Researcher: What surface does this antibody Fv cover on its target, an LXG domain-containing protein from Holdemanella?

Modeller: A largely helical face, where leucine and tyrosine lie among asparagines and charged side chains. The structures and binding effects, however plausible, are computed rather than measured.

Researcher: The target sequence is: MNDIQQQLKTLNTTMEGKMNEILKNNPSVIEYNDLSKQVESLTSKIDSLKEVIENAKESKTYEIVTENAPKLKVYQDLLNELGTKKTKAYNALNKCLERENYTELNNWEQEYEAQRKAILKPLKQELIDTYKHIIDLNAQIKNLSNESSNDQSRILSKSYEAWRGNLAYGVDLLIEREDSSLMYLIKQKTEHTL

The starting design is: VH: EVQLQQSGAELVKPGASVKLSCTASGFKLTNYYIHWVKQRPEKGLEWIGRIRPSNGNTKYDPKFQDKATITADTSSNTAYLQLSSLTSEDTAVYYCAGQGRFPIKYWGQGTTLTVSS VL: DIQMTQSPASLSASVGETVTITCRASGNIYNRVAWYQQKQGKSPQLLVYNFATLRDGVPSRFSGSGSGTQYSLKINSLQPEDFGSYYCQHYGNLPWTFGGGTKLEIK

Numbering runs sequentially along each chain. HC and LC mark the binder's heavy and light chains, and unmarked residues are the target's. What happens with HC asparagine 31 to aspartate and HC arginine 101 to leucine?

Modeller: The modelled interaction gets weaker, so the start remains the working design. HC Asn31 has no lasting contact, but HC Arg101, in CDR-H3, lies against Leu97 and Leu105, hydrogen-bonds to Asn106 and the Leu97 backbone, and pairs with Glu109. Losing those polar bonds without replacement may be the cost, though the mutant cannot be placed reliably.

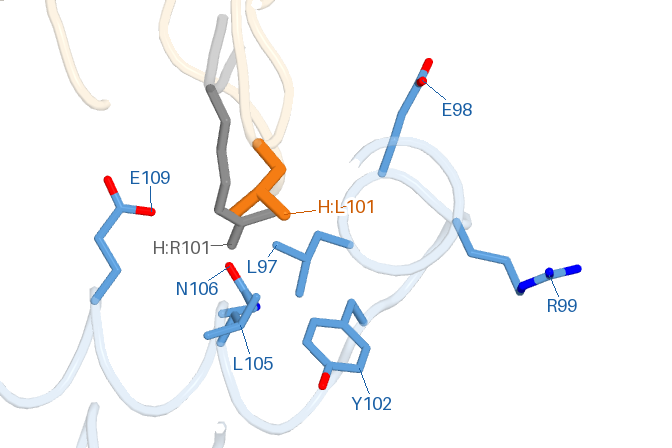
HC arginine 101 to leucine near target Leu97, Asn106 and Glu109, with the old side chain gray, the new one orange and target residues blue. The close-ups each come from a single predicted structure, whose polar contacts are dashed; the description keeps to bonds found in a majority of the models.

Researcher: What about HC asparagine 31 to aspartate, HC asparagine 57 to aspartate and LC alanine 52 to serine?

Modeller: This mutant is expected to be a stronger binder and becomes the working design. In CDR-L2, LC Ala52 only grazes Asn91, whereas serine, with its small polar side chain, hydrogen-bonds to it. HC Asp31 gains a backbone hydrogen bond with Arg99, while HC position 57 stays unengaged. The binder also moves, letting HC Tyr33 bond to Glu113, so no single mutation can take the credit.

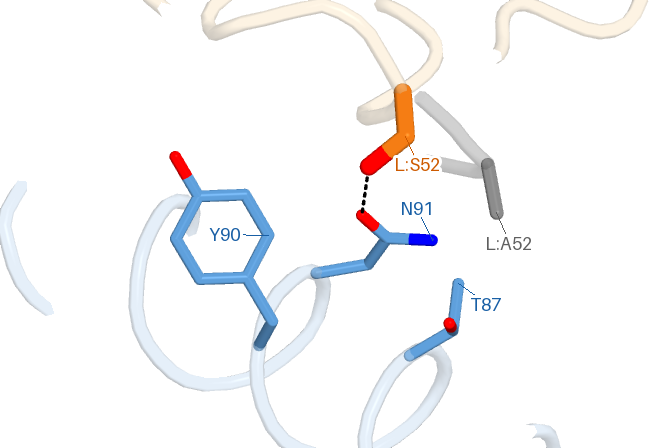
LC alanine 52 to serine, with target Thr87, Tyr90 and Asn91.

Researcher: And HC arginine 101 to leucine with LC leucine 94 to asparagine?

Modeller: The modelled interaction gets much weaker, and the mutant's position is uncertain. LC Leu94, in CDR-L3, has no regular target contact to lose. Suspicion again falls on removing the HC Arg101 bonds to Asn106 and Glu109 with nothing to compensate.

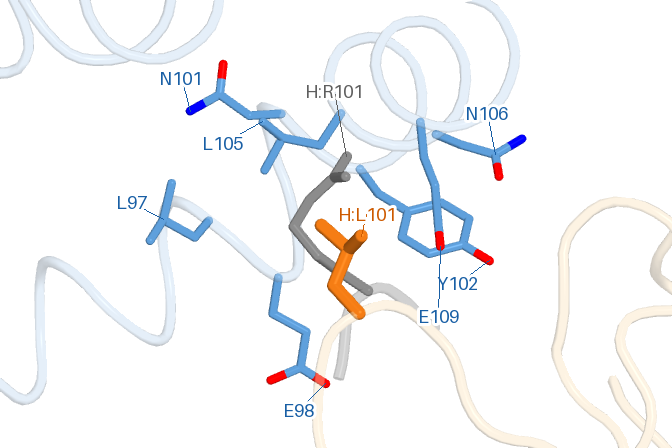
HC arginine 101 to leucine, with target Leu97, Leu105, Asn106 and Glu109.

Researcher: How does HC glycine 56 to arginine fare with LC tyrosine 49 to tryptophan and LC leucine 54 to phenylalanine?

Modeller: That is expected to be a much weaker binder, with no dependable placement. The framework residue LC Tyr49 rests against Asn94 and Glu98 and hydrogen-bonds to the latter, a fit that bulkier tryptophan may not reproduce. LC Leu54 only brushes Lys95 and HC Gly56 is unengaged, but either substitution could also contribute.

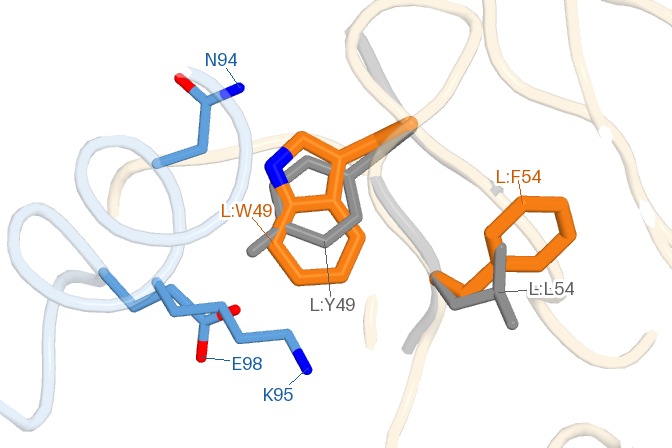
LC tyrosine 49 to tryptophan and LC leucine 54 to phenylalanine, overlaid on the earlier pose beside target Asn94, Lys95 and Glu98.

Researcher: Suppose we take HC threonine 58 to arginine and LC tyrosine 49 to glutamate?

Modeller: The modelled interaction gets far weaker, and no clear binding arrangement emerges. HC Thr58 has no settled contact. Glutamate gives up the LC Tyr49 ring and would put a negative charge beside Glu98. Both replacements suggest that tyrosine suits this spot, though neither is isolated.

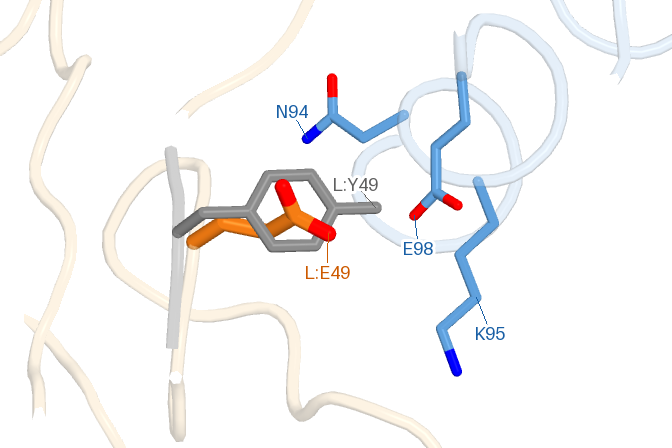
LC tyrosine 49 to glutamate, overlaid on the earlier pose beside target Asn94, Lys95 and Glu98.

Researcher: What of HC aspartate 31 to asparagine, HC tyrosine 32 to phenylalanine and HC aspartate 57 to lysine?

Modeller: The modelled interaction is about unchanged, so the working design stays. In CDR-H1, HC Asn31 loses the backbone bond with Arg99. HC Tyr32 leans on Arg99 and hydrogen-bonds to Glu100, whereas phenylalanine, lacking the hydroxyl, simply rests against Glu100. HC Lys57 approaches the like-charged Lys124. As the binder resettles, HC Arg101 and HC Phe102 gain backbone bonds with Glu98, perhaps offsetting those costs.

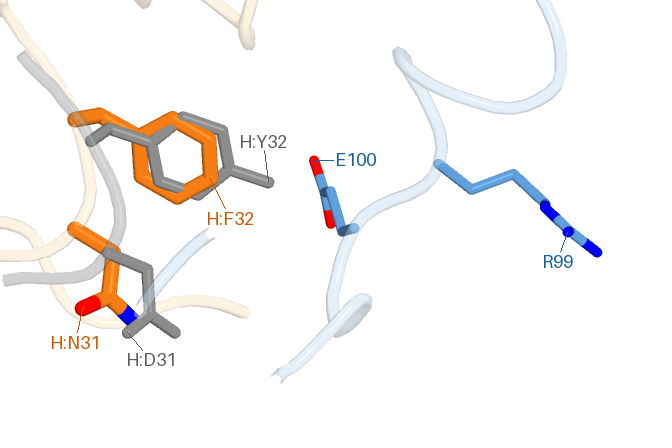
HC tyrosine 32 to phenylalanine and HC aspartate 31 to asparagine, with target Arg99 and Glu100.

Researcher: And HC threonine 30 to serine, HC aspartate 31 to phenylalanine and HC tyrosine 32 to asparagine?

Modeller: We can expect a binder of similar strength, and these mutations are not kept. HC position 30 stays unengaged. HC Phe31 trades the Arg99 bond for contact with Gln110, while HC Asn32 bonds to Arg99 instead of Glu100. The repositioned CDR-H3 backbone also reaches Arg99, but HC Tyr33 loses Glu113. This part of CDR-H1 seems to tolerate varied chemistry.

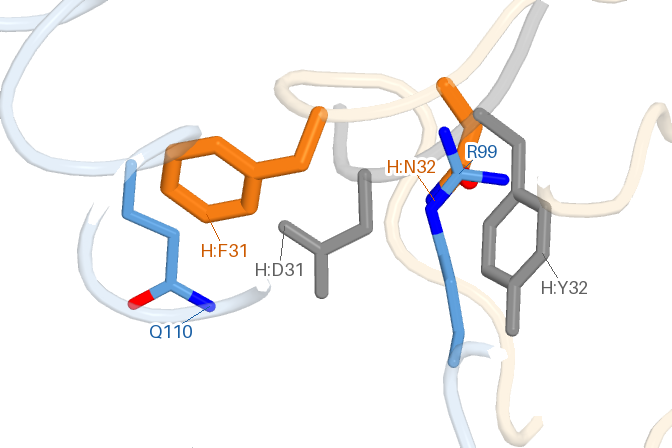
HC tyrosine 32 to asparagine and HC aspartate 31 to phenylalanine near target Arg99 and Gln110, with the old binder overlaid on the new pose.

Researcher: How about HC phenylalanine 102 to valine with LC asparagine 50 to tyrosine?

Modeller: A much weaker binder is expected, and its location is unresolved. HC Phe102 covers Asn94 and Leu97, while LC Asn50 nestles against Tyr90 and Asn94 and hydrogen-bonds to both. Valine may be too short and tyrosine too large for these neighboring sites, but their effects cannot be separated.

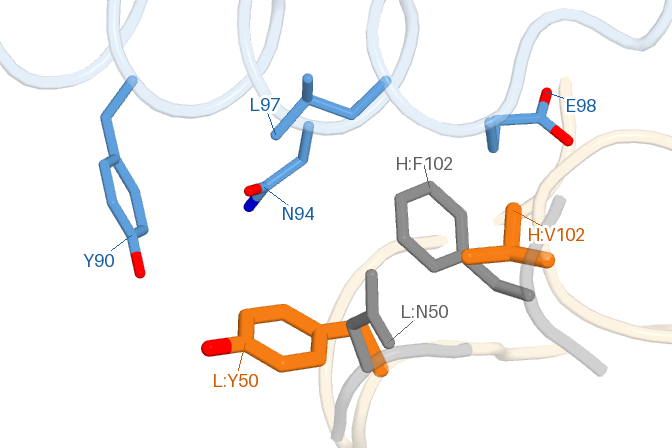
LC asparagine 50 to tyrosine and HC phenylalanine 102 to valine, with target Tyr90, Asn94, Leu97 and Glu98.

Researcher: What follows from HC glycine 56 to alanine and LC leucine 54 to tyrosine?

Modeller: The modelled interaction gets much weaker, with no trustworthy pose. The old contacts don't explain it, since they amount to LC Leu54 skimming Lys95. Glycine may permit a particular CDR-H2 turn, or an aromatic ring may distort CDR-L2. These positions change together both times, so either could matter.

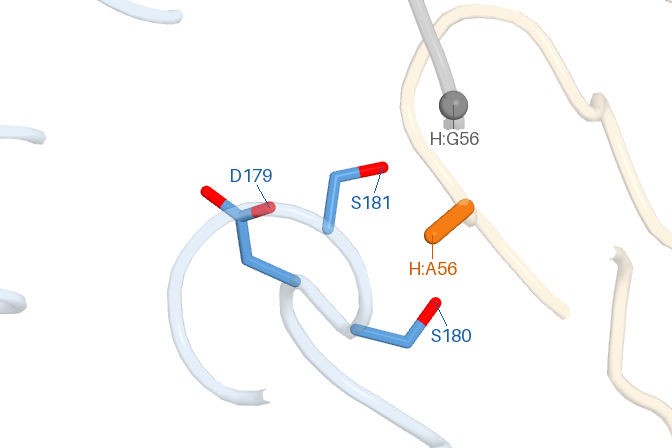
HC glycine 56 to alanine, with target Asp179, Ser180 and Ser181.

Researcher: Consider HC tyrosine 33 to lysine, HC arginine 101 to leucine and HC lysine 105 to alanine.

Modeller: This is expected to be a far weaker binder, and it cannot be positioned with confidence. The mutations remove the HC Tyr33 hydrogen bond to Glu113, the HC Arg101 polar network and the HC Lys105 salt bridges to Glu98 and Glu100. CDR-H3 may be left with too little positive charge for this acidic surface.

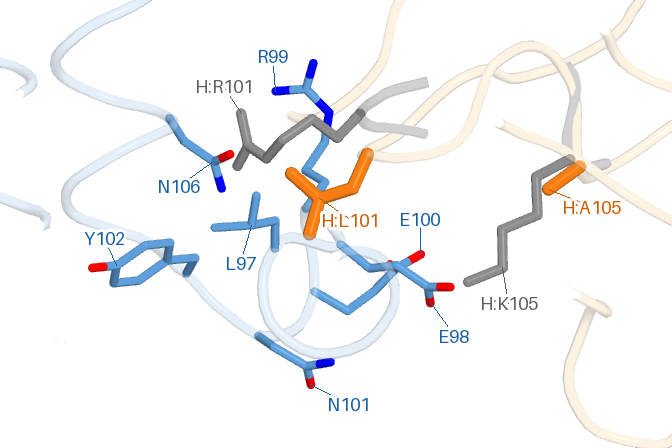
HC arginine 101 to leucine and HC lysine 105 to alanine, overlaid on the earlier pose near target Leu97, Glu98, Glu100 and Asn106.

Researcher: What about HC arginine 52 to isoleucine, HC aspartate 57 to leucine and HC glycine 100 to aspartate?

Modeller: Here the modelled interaction gets weaker. HC Arg52, in CDR-H2, forms a salt bridge with Glu113, while isoleucine holds no contact, and HC position 57 remains idle. HC Gly100 just skirts Arg99; aspartate pairs with it but sits near the like-charged Glu98. The binder moves, and HC Tyr33 loses Glu113 too. Giving up that glutamate plausibly outweighs the new pairing.

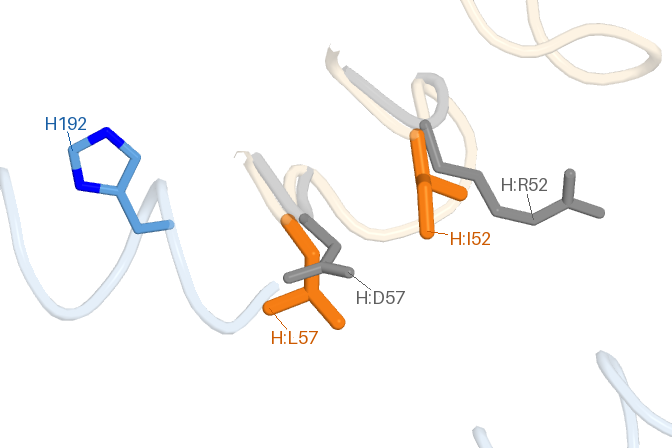
HC arginine 52 to isoleucine and HC aspartate 57 to leucine, with target His192 and the old binder overlaid on the new pose.

Researcher: And HC tyrosine 33 to lysine with HC arginine 101 to leucine?

Modeller: The modelled interaction gets stronger, making this the working design. HC Lys33 replaces a hydrogen bond to Glu113 with salt bridges to Glu109 and Glu113. HC Leu101 settles against the hydrophobic Leu97, Tyr102 and Leu105, and no longer puts a positive charge near Arg99. With the binder repositioned, HC Arg52 also reaches Glu109, and the HC Asp31 backbone switches from Arg99 to Tyr102.

Leucine apparently works once other residues take over Glu109. This mutant differs from the far weaker predicted triple only in keeping HC Lys105, which isolates that lysine's importance here.

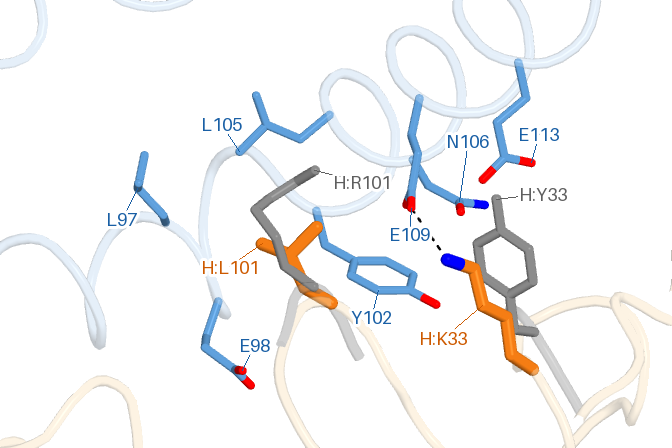
HC arginine 101 to leucine and HC tyrosine 33 to lysine, with target Leu97, Tyr102, Leu105, Glu109 and Glu113.

Researcher: What does HC asparagine 55 to serine do alongside HC proline 103 to alanine?

Modeller: It is expected to give a stronger binder, and both mutations join the working design. HC Asn55 faintly contacts Gln110, and neither new residue steadily engages the target. Contact with Glu98 passes from HC Phe102 to HC Leu101. That hardly explains the gain, although removing proline might let CDR-H3 relax.

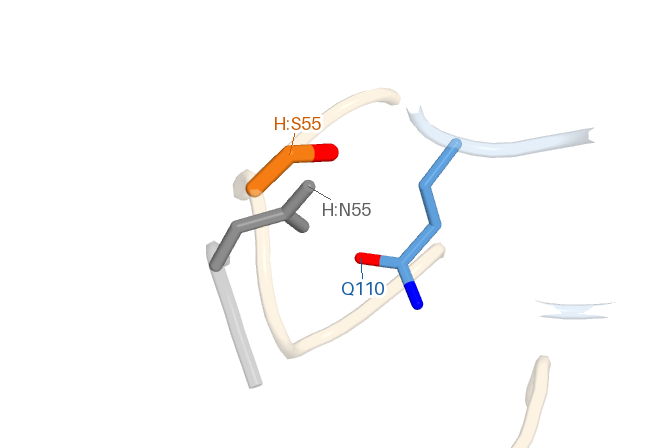
HC asparagine 55 to serine, with target Gln110.

Researcher: And HC threonine 58 to glutamate with LC serine 52 to histidine?

Modeller: A weaker binder is expected, so neither is kept. HC position 58 loses its slight contact with Glu178. LC His52 reaches Thr87 and still bonds to Asn91, but the backbone bonds from LC positions 52 and 53 to Asn91 disappear. The larger ring may displace the loop, and the altered pose also brings HC Lys59 near the like-charged Arg116.

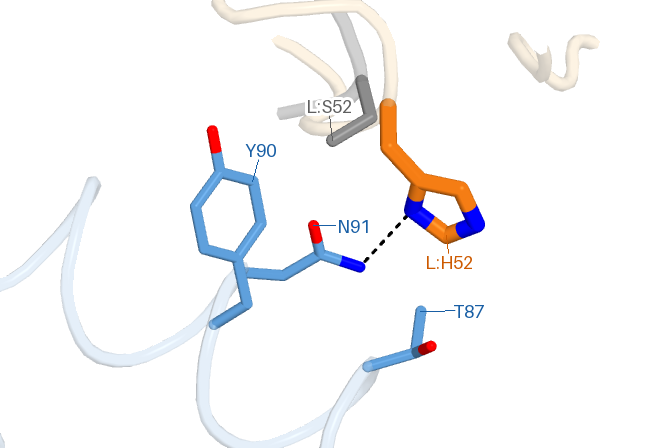
LC serine 52 to histidine, with target Thr87, Tyr90 and Asn91.

Researcher: Which design is best overall?

Modeller: The one carrying HC Asp31, HC Lys33, HC Ser55, HC Asp57, HC Leu101, HC Ala103 and LC Ser52. It has a confidently modelled interface and is expected to be a far stronger binder than the start.

Its sequence is: VH: EVQLQQSGAELVKPGASVKLSCTASGFKLTDYKIHWVKQRPEKGLEWIGRIRPSSGDTKYDPKFQDKATITADTSSNTAYLQLSSLTSEDTAVYYCAGQGLFAIKYWGQGTTLTVSS VL: DIQMTQSPASLSASVGETVTITCRASGNIYNRVAWYQQKQGKSPQLLVYNFSTLRDGVPSRFSGSGSGTQYSLKINSLQPEDFGSYYCQHYGNLPWTFGGGTKLEIK

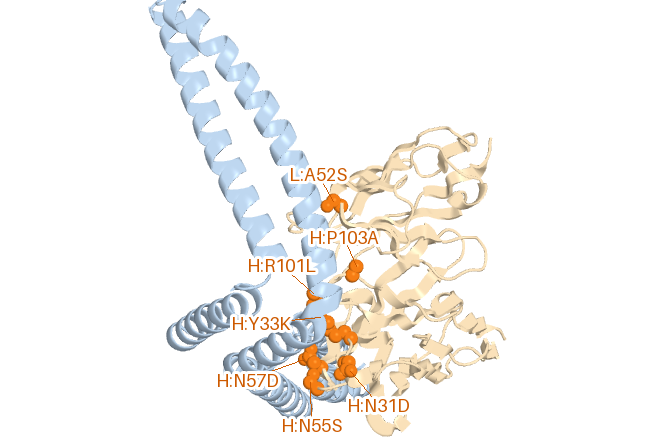
The final complex, with the target pale blue, the binder pale orange and side chains that differ from the start as orange spheres.

Researcher: So what does this target want from a binder?

Modeller: The predictions favor hydrophobic cover for Leu97, Tyr102 and Leu105, supplied by HC Leu101 and HC Phe102, flanked by positive charge: HC Lys33 and HC Arg52 toward Glu109 and Glu113, and HC Lys105 toward Glu98. Along Tyr90, Asn91 and Asn94, they favor compact hydrogen-bonding residues at LC positions 50, 52 and 53, beside the rings of LC Tyr49 and LC Phe51, with LC Asp56 meeting Lys95 and Arg99.

They disfavor leaving those glutamates without partners. Judging only from combined mutations, they also disfavor replacing LC Tyr49 or HC Gly56, shrinking HC Phe102, and adding bulk at LC positions 50, 52 or 54.